# Reshaping a nanobody against a methyltransferase domain

The starting nanobody covered a patch of proline-rich loops, where nonpolar side chains lay beside exposed backbone groups. This surface belonged to a methylated-DNA-[protein]-cysteine S-methyltransferase DNA binding domain-containing protein from Actinomycetota. Every structure and binding effect described here was computed, not measured.

Target: MTPRAELVLERVRAIPPGFVRAYSDLDPGAPRFAGAVLSASDDPELPWHRVVRADGSVPKGARQRALLEAEEVPFRGDRVDMRAARIPSGADVASG

Starting nanobody: EVQLVESGGGLVQAGGSLRLSCVASGINIEDNAVAWYRQPPGNERDWVATIRQERIKYADSVKGRFTVSRDNAKNTLYLQMNSLEPEDTATYYCWDFVGLIWGQGTLVTVSS

Predicted structure:
């Protein structure tokens, strides 16, 4: 497994219950690569359900929504409420 | 630069309490997602709790015994640990999801 793919998986494993990240949060230059890495993983403990699209839509449909709702992830209609649930992504963490 | 400094660890009897602190600099913890993790001796680092604004989530193993809070004026994250068990023995770390940085850790030893 390449170092880039390992980083994606580590970022996914770091997503705590009750929260989500977008594919672009996992690999900002290559969100589709991040999706491929998730699909190829055979880790049964990988919390793939905590990865959603940037607009809050859930690519795996009702199965993914059920897992997220069991973790009390808030929804607004058919989409995750990203303002409440998305772990913030930031290159600029502080002005010195 | 971003820094996280944990403190408050020590030796405590089972059933006892400790309060850990994580002082942050270079980031504002009020606007970030921050977490406590712990690493038991010889084991992998385990998630303990996360706070993001008004939402707090706890690992099942600590729910009801541990409480996360923060003091925004001091830019400090707290972990109040009650009803401690020997299985809680670990080095406790704070983690900042925005800065992607660990603190250096504080050791908690719970004796039976």
């Amino acid at each position: 497994m390449t170092p880039r793919a390992e980083l994606v998986l580590e970022r996914v494993r770091a997503i705590p219950p009750g929260f989500v990240r977008a594919y672009s949060d996992l690999d900002p230059g290559a969100p589709r690569f991040a999706g491929a890495v998730l699909s190829a993983s055979d880790d049964p403990e990988l919390p793939w359900h905590r990865v959603v699209r940037a607009d809050g839509s859930v690519p795996k449909g009702a199965r993914q929504r059920a897992l997220l709702e069991a973790e009390e992830v808030p929804f607004r209609g058919d989409r995750v409420d990203m303002r409440a649930a998305r772990i913030p992504s930031g290159a600029d963490v502080a002005s010195g | 630069e971003v820094q996280l400094v944990e403190s408050g660890g020590g030796l405590v009897q089972a059933g006892g309490s400790l309060r850990l602190s994580c002082v942050a600099s270079g980031i504002n913890i009020e606007d970030n997602a921050v977490a406590w993790y712990r690493q038991p001796p010889g084991n992998e680092r385990d998630w303990v709790a996360t706070i993001r604004q008004e939402r707090i989530k706890y690992a099942d193993s600590v729910k009801g015994r541990f409480t996360v809070s923060r003091d925004n004026a001091k830019n400090t994250l707290y972990l109040q640990m009650n009803s401690l068990e020997p299985e809680d023995t670990a080095t406790y770390y704070c983690w900042d999801f925005v800065g992607l940085i660990w603190g250096q850790g504080t050791l908690v030893t719970v004796s039976s």

Numbering runs sequentially along each chain rather than following an antibody scheme. The nanobody's CDR2 (Thr50, Arg52, Arg55 and Lys57) surrounded the target's Phe19, while Phe97 in CDR3 rested on the target's Pro16 and Ile87. Each step made replacements in the parent sequence, the best nanobody so far, and was judged against it.

## Step 1

Changing glycine 26 to asparagine, arginine 55 to serine and phenylalanine 97 to methionine was predicted to be deleterious. No reliable complex emerged. Gly26 in CDR1 had made no lasting contact, but Arg55 had hydrogen-bonded to the target backbone at Gly18 and Glu72, which serine was probably too short to reach.

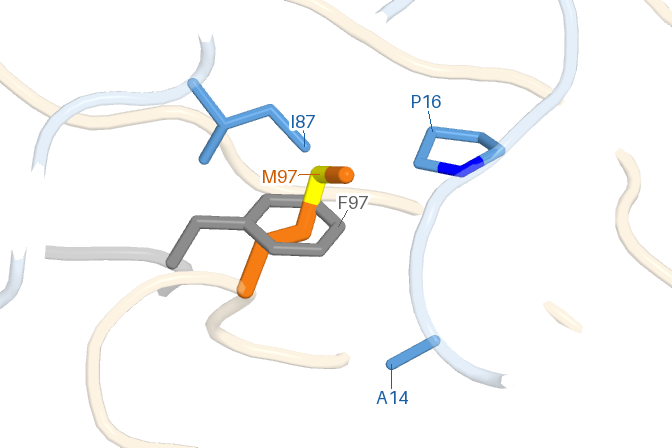
Phenylalanine 97 to methionine near target Ala14, Pro16 and Ile87, with the old side chain gray, the new orange and the target blue. The close-ups each come from a single predicted structure, whose polar contacts are dashed; the text follows the consensus of the predictions, so the two can differ.

## Step 2

Arginine 52 to tyrosine with lysine 57 to methionine was predicted to be beneficial, and became the parent sequence. Tyr52 kept contact with target Phe19 and Pro88 but gave up a hydrogen bond to the Arg86 backbone. Met57 lay against target Gly18, Phe19 and Glu72, without lysine's salt bridge to Glu72 or hydrogen bond to Glu71. Uncharged side chains may have suited the surroundings of Phe19 because they cost less to remove from water.

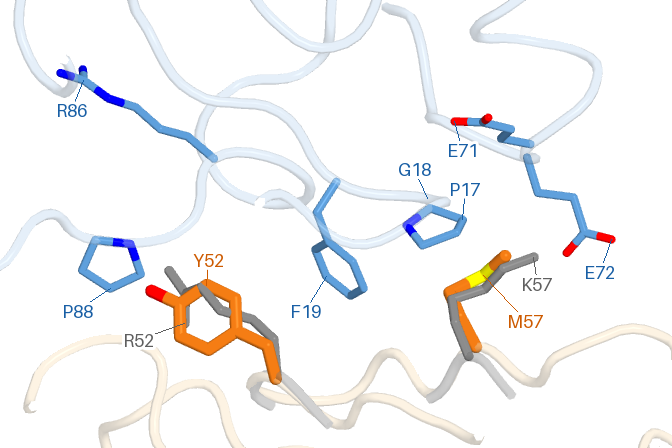
Arginine 52 to tyrosine and lysine 57 to methionine around target Phe19, Glu72 and Pro88.

## Step 3

Threonine 50 to tryptophan, tyrosine 52 to phenylalanine and methionine 57 to tryptophan were together predicted to be strongly deleterious. The binding pose became uncertain. Thr50 had fitted against target Pro16 and Phe19, and two bulky indole rings may have overcrowded this area.

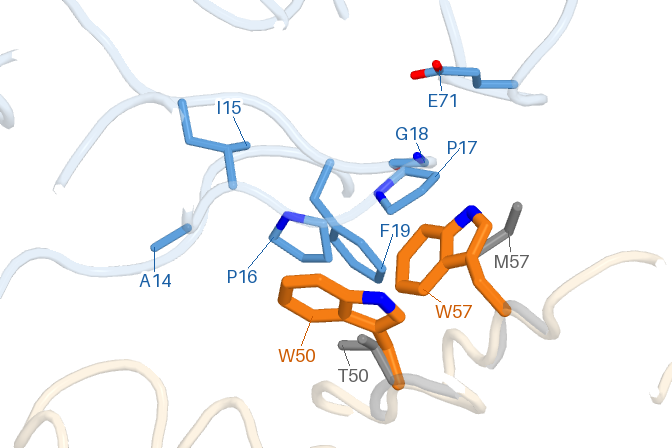
Tryptophans 50 and 57, overlaid on the parent's pose, near target Pro16 and Phe19.

## Step 4

Threonine 50 to methionine with methionine 57 to valine was also predicted to be very deleterious. The nanobody had no dependable placement. Both residues had touched target Phe19, so lengthening one and shortening the other possibly spoiled the fit.

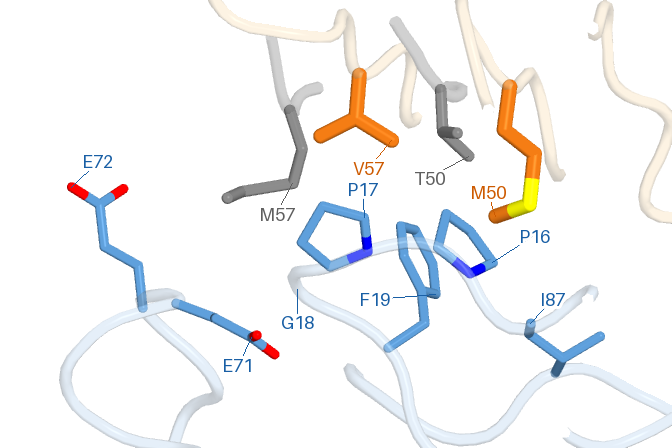
Methionine 50 and valine 57 near target Pro16, Phe19 and Glu72.

## Step 5

For asparagine 32 to leucine with threonine 50 to isoleucine, the predicted effect was severely deleterious. No convincing pose remained. Asn32 in CDR1 had only grazed target Val93, making the more closely engaged position 50 the likelier cause.

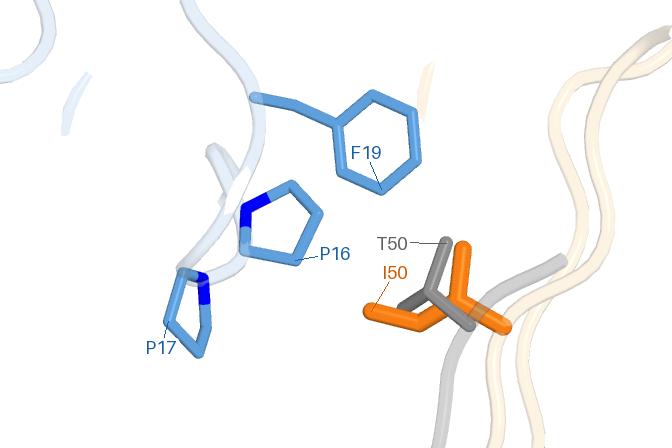
Threonine 50 to isoleucine beside target Pro16, Pro17 and Phe19.

## Step 6

Methionine 57 to phenylalanine and phenylalanine 97 to leucine were jointly predicted to be deleterious. Phe57 still met target Gly18, Phe19 and Glu72, Leu97 still met Pro16, and the nanobody's Trp95 gained contact with target Ala14. These contacts did not explain the decline.

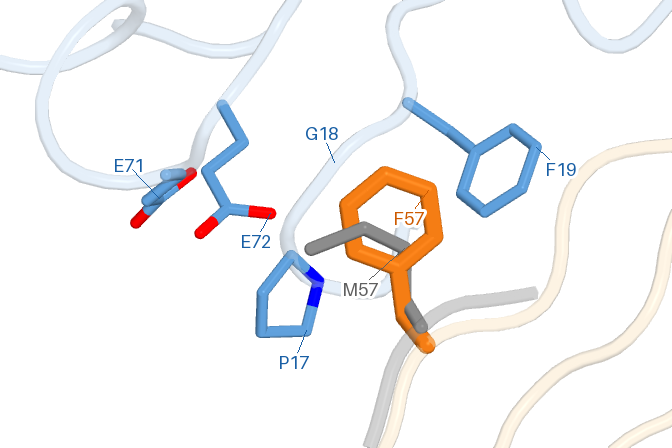
Methionine 57 to phenylalanine beside target Gly18, Phe19 and Glu72.

## Step 7

Tyrosine 52 to aspartate with arginine 55 to lysine was predicted to be highly deleterious. The model gave no trustworthy complex. Aspartate put a charge where a ring had met target Phe19 and Pro88. Lysine stayed positive but lacked the branched guanidinium group of Arg55, which in the parent bonded to the target backbone at Gly18, Glu72 and Ala84.

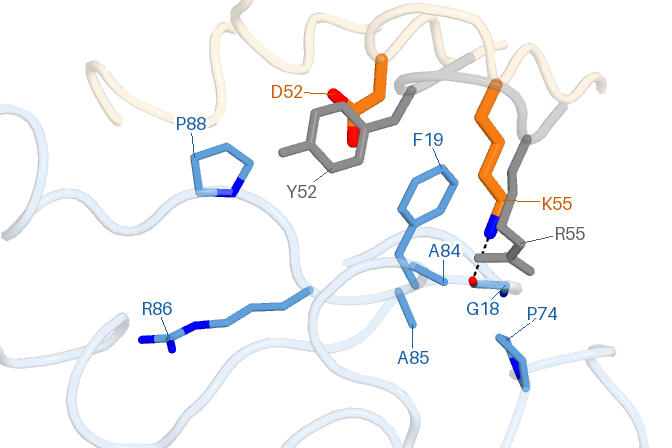
Aspartate 52 and lysine 55 near target Phe19, Ala84 and Pro88.

## Step 8

A large deleterious effect was predicted for arginine 55 to glycine with valine 98 to threonine. The pose was again unresolved. Glycine could supply neither arginine's hydrogen bonds nor its packing against target Phe19, Pro74 and Ala84. Threonine added polarity where Val98 had touched target Val93.

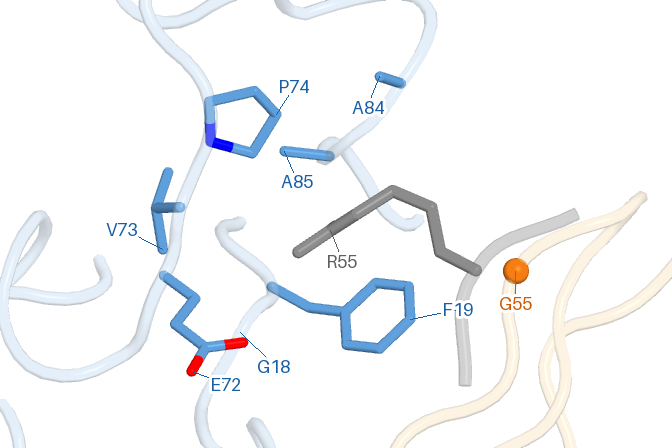
Arginine 55 to glycine near target Gly18, Glu72 and Ala84.

## Step 9

Threonine 50 to aspartate, tyrosine 52 to arginine and arginine 55 to leucine were predicted to be sharply deleterious. No clear binding mode survived. The starting nanobody had accommodated Arg52, so suspicion fell on the new charge beside target Pro16 and on Leu55, whose side chain could not hydrogen-bond.

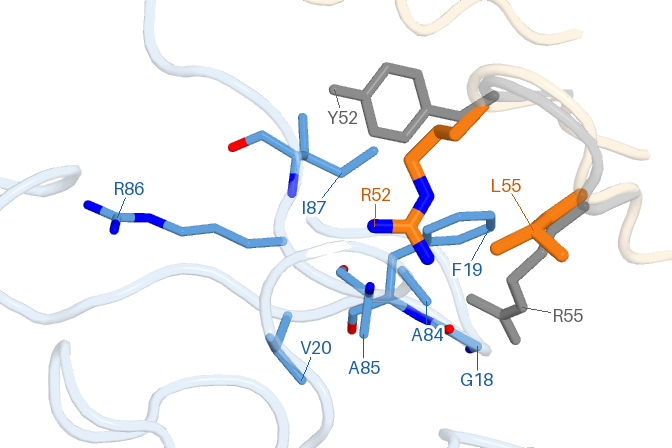
Arginine 52 and leucine 55, overlaid on the parent's pose, near target Phe19 and Ala84.

## Step 10

Tyrosine 52 to phenylalanine, phenylalanine 97 to valine and leucine 100 to methionine were predicted to be strongly beneficial, and this variant became the parent sequence. Phe52 kept target Phe19 and exchanged Pro88 for Ile87. Val97 touched target Pro16 and Ile87 and formed a backbone hydrogen bond to Arg21. Where Leu100 had lacked a steady partner, Met100 reached Glu10, Arg11 and Ala14 on a target helix. A smaller residue 97 may have let CDR3 settle closer, although no replacement was tested alone.

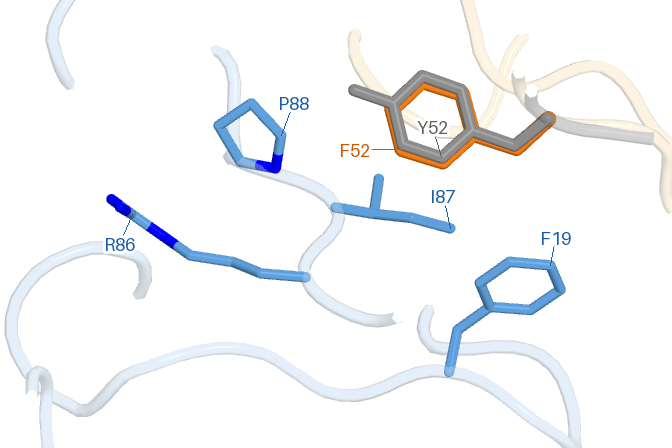
Tyrosine 52 to phenylalanine among target Phe19, Ile87 and Pro88.

## Step 11

Threonine 50 to valine, glutamine 53 to tyrosine and valine 97 to isoleucine were predicted to be very deleterious. Val50 kept threonine's contacts, and Tyr53 in CDR2 merely brushed the target. Ile97 added target Ala14 but lost the Arg21 bond, while Met100 left Ala14 and Met57 left Phe19. Isoleucine's extra carbon may have displaced CDR3.

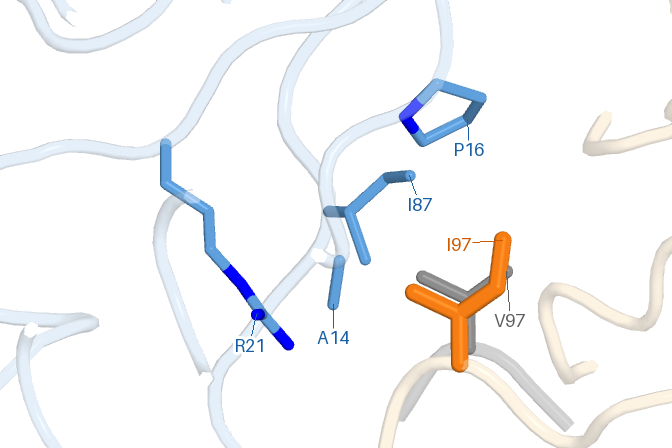
Valine 97 to isoleucine near target Ala14, Pro16, Arg21 and Ile87.

## Step 12

The prediction for threonine 50 to leucine with methionine 57 to phenylalanine was heavily deleterious. No credible pose was found. Phe57 had permitted one in step 6, albeit in an earlier parent, which suggested that Leu50 crowded target Pro16 and Phe19.

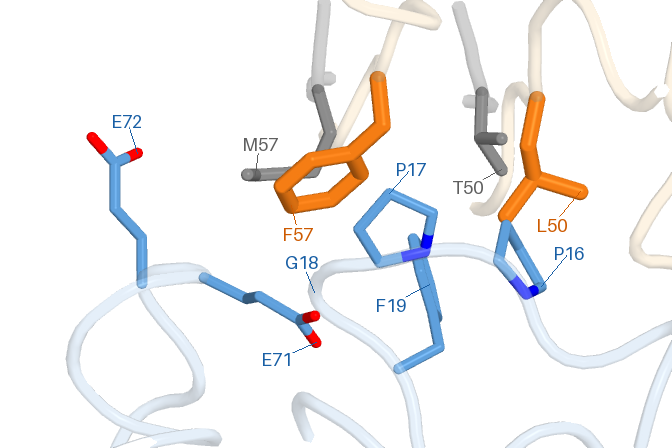
Leucine 50 and phenylalanine 57 near target Pro16, Phe19 and Glu72.

## Step 13

Threonine 50 to isoleucine, phenylalanine 52 to asparagine and arginine 55 to aspartate were predicted to be severely deleterious. The complex was poorly defined. All three original residues had touched target Phe19, and aspartate would probably be a poor partner for the backbone carbonyls near Arg55.

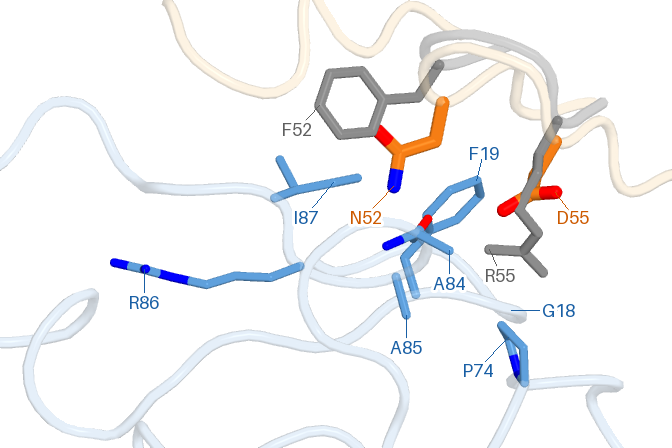
Asparagine 52 and aspartate 55, overlaid on the parent's pose, near target Phe19, Ala84 and Ile87.

## Step 14

Valine 97 to tyrosine with valine 98 to phenylalanine was predicted to be deleterious. Phe98 traded target Ser89 for Pro88, Gly90 and Val93. Tyr97 kept target Pro16 and Ile87, but the Arg21 bond and Met100's contact with Ala14 disappeared, as in step 11.

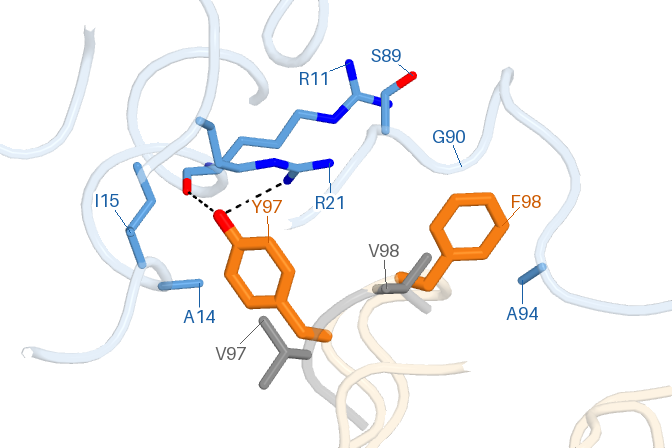
Tyrosine 97 and phenylalanine 98 near target Ala14, Arg21, Ser89 and Gly90.

## Step 15

Phenylalanine 52 to methionine, arginine 55 to glutamate and methionine 57 to glutamate were predicted to be highly deleterious. The nanobody could not be placed with confidence. Besides removing a ring and arginine's hydrogen bonds, the replacements put two negative charges near target Glu72, probably causing repulsion.

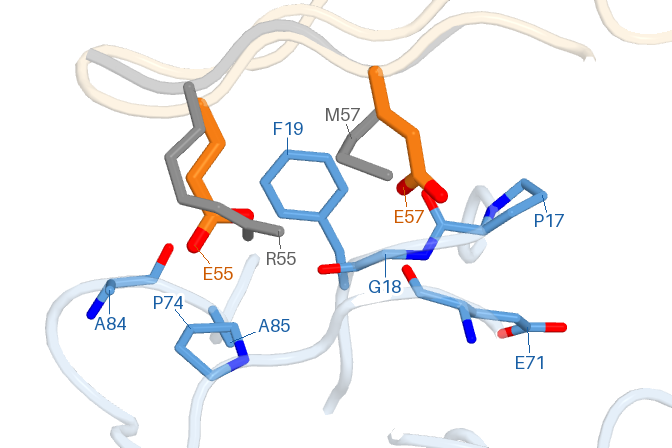
Glutamates 55 and 57, overlaid on the parent's pose, near target Phe19, Glu71 and Ala84.

## Step 16

Alanine 33 to phenylalanine, phenylalanine 52 to leucine and valine 97 to leucine had a strongly deleterious predicted effect. Phe33 in CDR1 extended from target Ile87 to Pro16 and Phe19, while Leu52 exchanged Ile87 for Pro88. Leu97 reached target Ala14, which Met100 lost, and the Arg21 bond vanished. The added bulk seemed to disturb the existing fit.

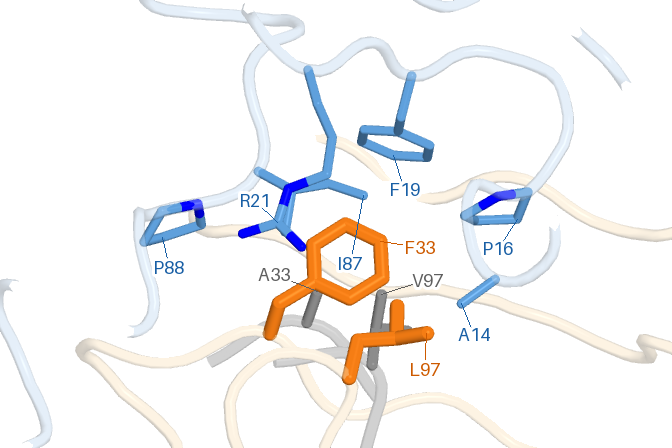
Phenylalanine 33 and leucine 97 near target Pro16, Phe19, Arg21 and Ile87.

## Step 17

Phenylalanine 52 to tyrosine, glutamine 53 to leucine and valine 98 to phenylalanine were predicted to be neutral, leaving the parent sequence unchanged. Tyr52 added target Pro88, Leu53 lost a faint contact with Arg83, and Phe98 lay against Ile87, Pro88 and Gly90. This tolerance of Phe98 pointed to Tyr97 as the likelier problem in step 14.

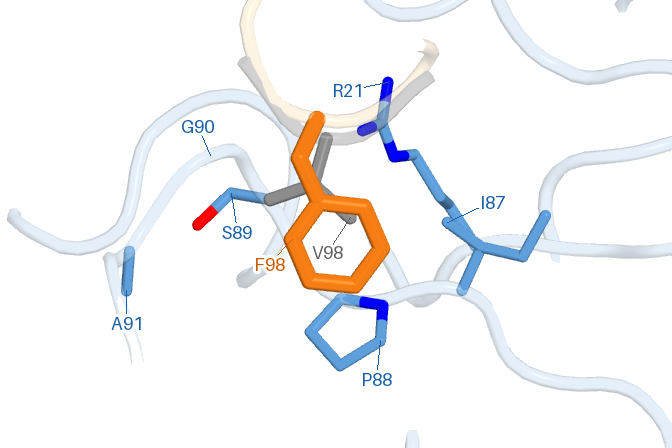
Valine 98 to phenylalanine beside target Ile87, Pro88 and Gly90.

## Step 18

Aspartate 31 to leucine with glycine 99 to asparagine was predicted to be neutral and was not retained. Neither position had made steady contact before. Leu31 in CDR1 now rested on target Val93, which Asn99 skimmed. Val98 gained target Pro88 and Phe52 lost Ile87, so the changes may have offset one another.

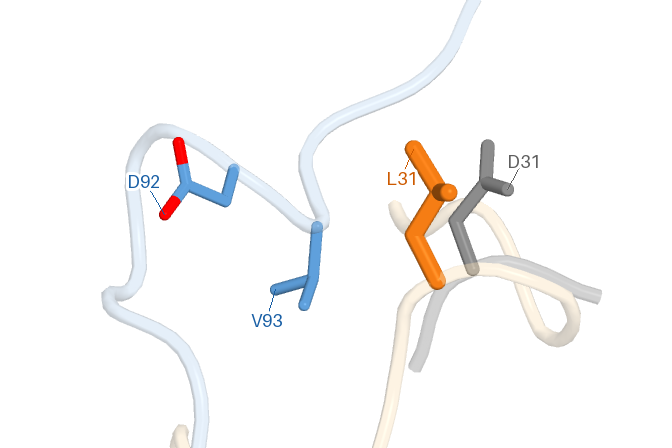
Aspartate 31 to leucine near target Asp92 and Val93.

## The resulting nanobody

The best design came from step 10 and carried Phe52, Met57, Val97 and Met100. It was predicted to be far better than the starting nanobody, with moderate confidence in the modelled interface.

Final sequence: EVQLVESGGGLVQAGGSLRLSCVASGINIEDNAVAWYRQPPGNERDWVATIFQERIMYADSVKGRFTVSRDNAKNTLYLQMNSLEPEDTATYYCWDVVGMIWGQGTLVTVSS

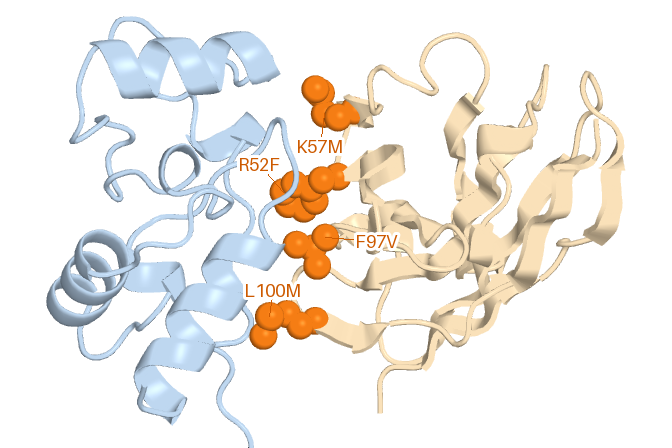
The final complex, with the target pale blue, the nanobody pale orange and side chains differing from the start as orange spheres.

## What the target favored

The predictions favored a binder that enclosed target Phe19 with a small threonine at 50, an aromatic ring at 52, arginine at 55 for backbone hydrogen bonds, and a flexible, uncharged methionine at 57. In the framework, Trp47 covered target Pro16 and Pro17, and Lys63 formed a salt bridge with Glu72. In CDR3, the models favored compact valine at 97, bonded through its backbone to target Arg21, with methionine at 100 reaching the helix.

They disfavored bulk at 50 or 97, loss of Arg55, and acidic residues around target Phe19 and Glu72, whereas extra contacts from 31 and 98 brought no predicted gain. Because replacements always came in groups, these preferences remained inferences.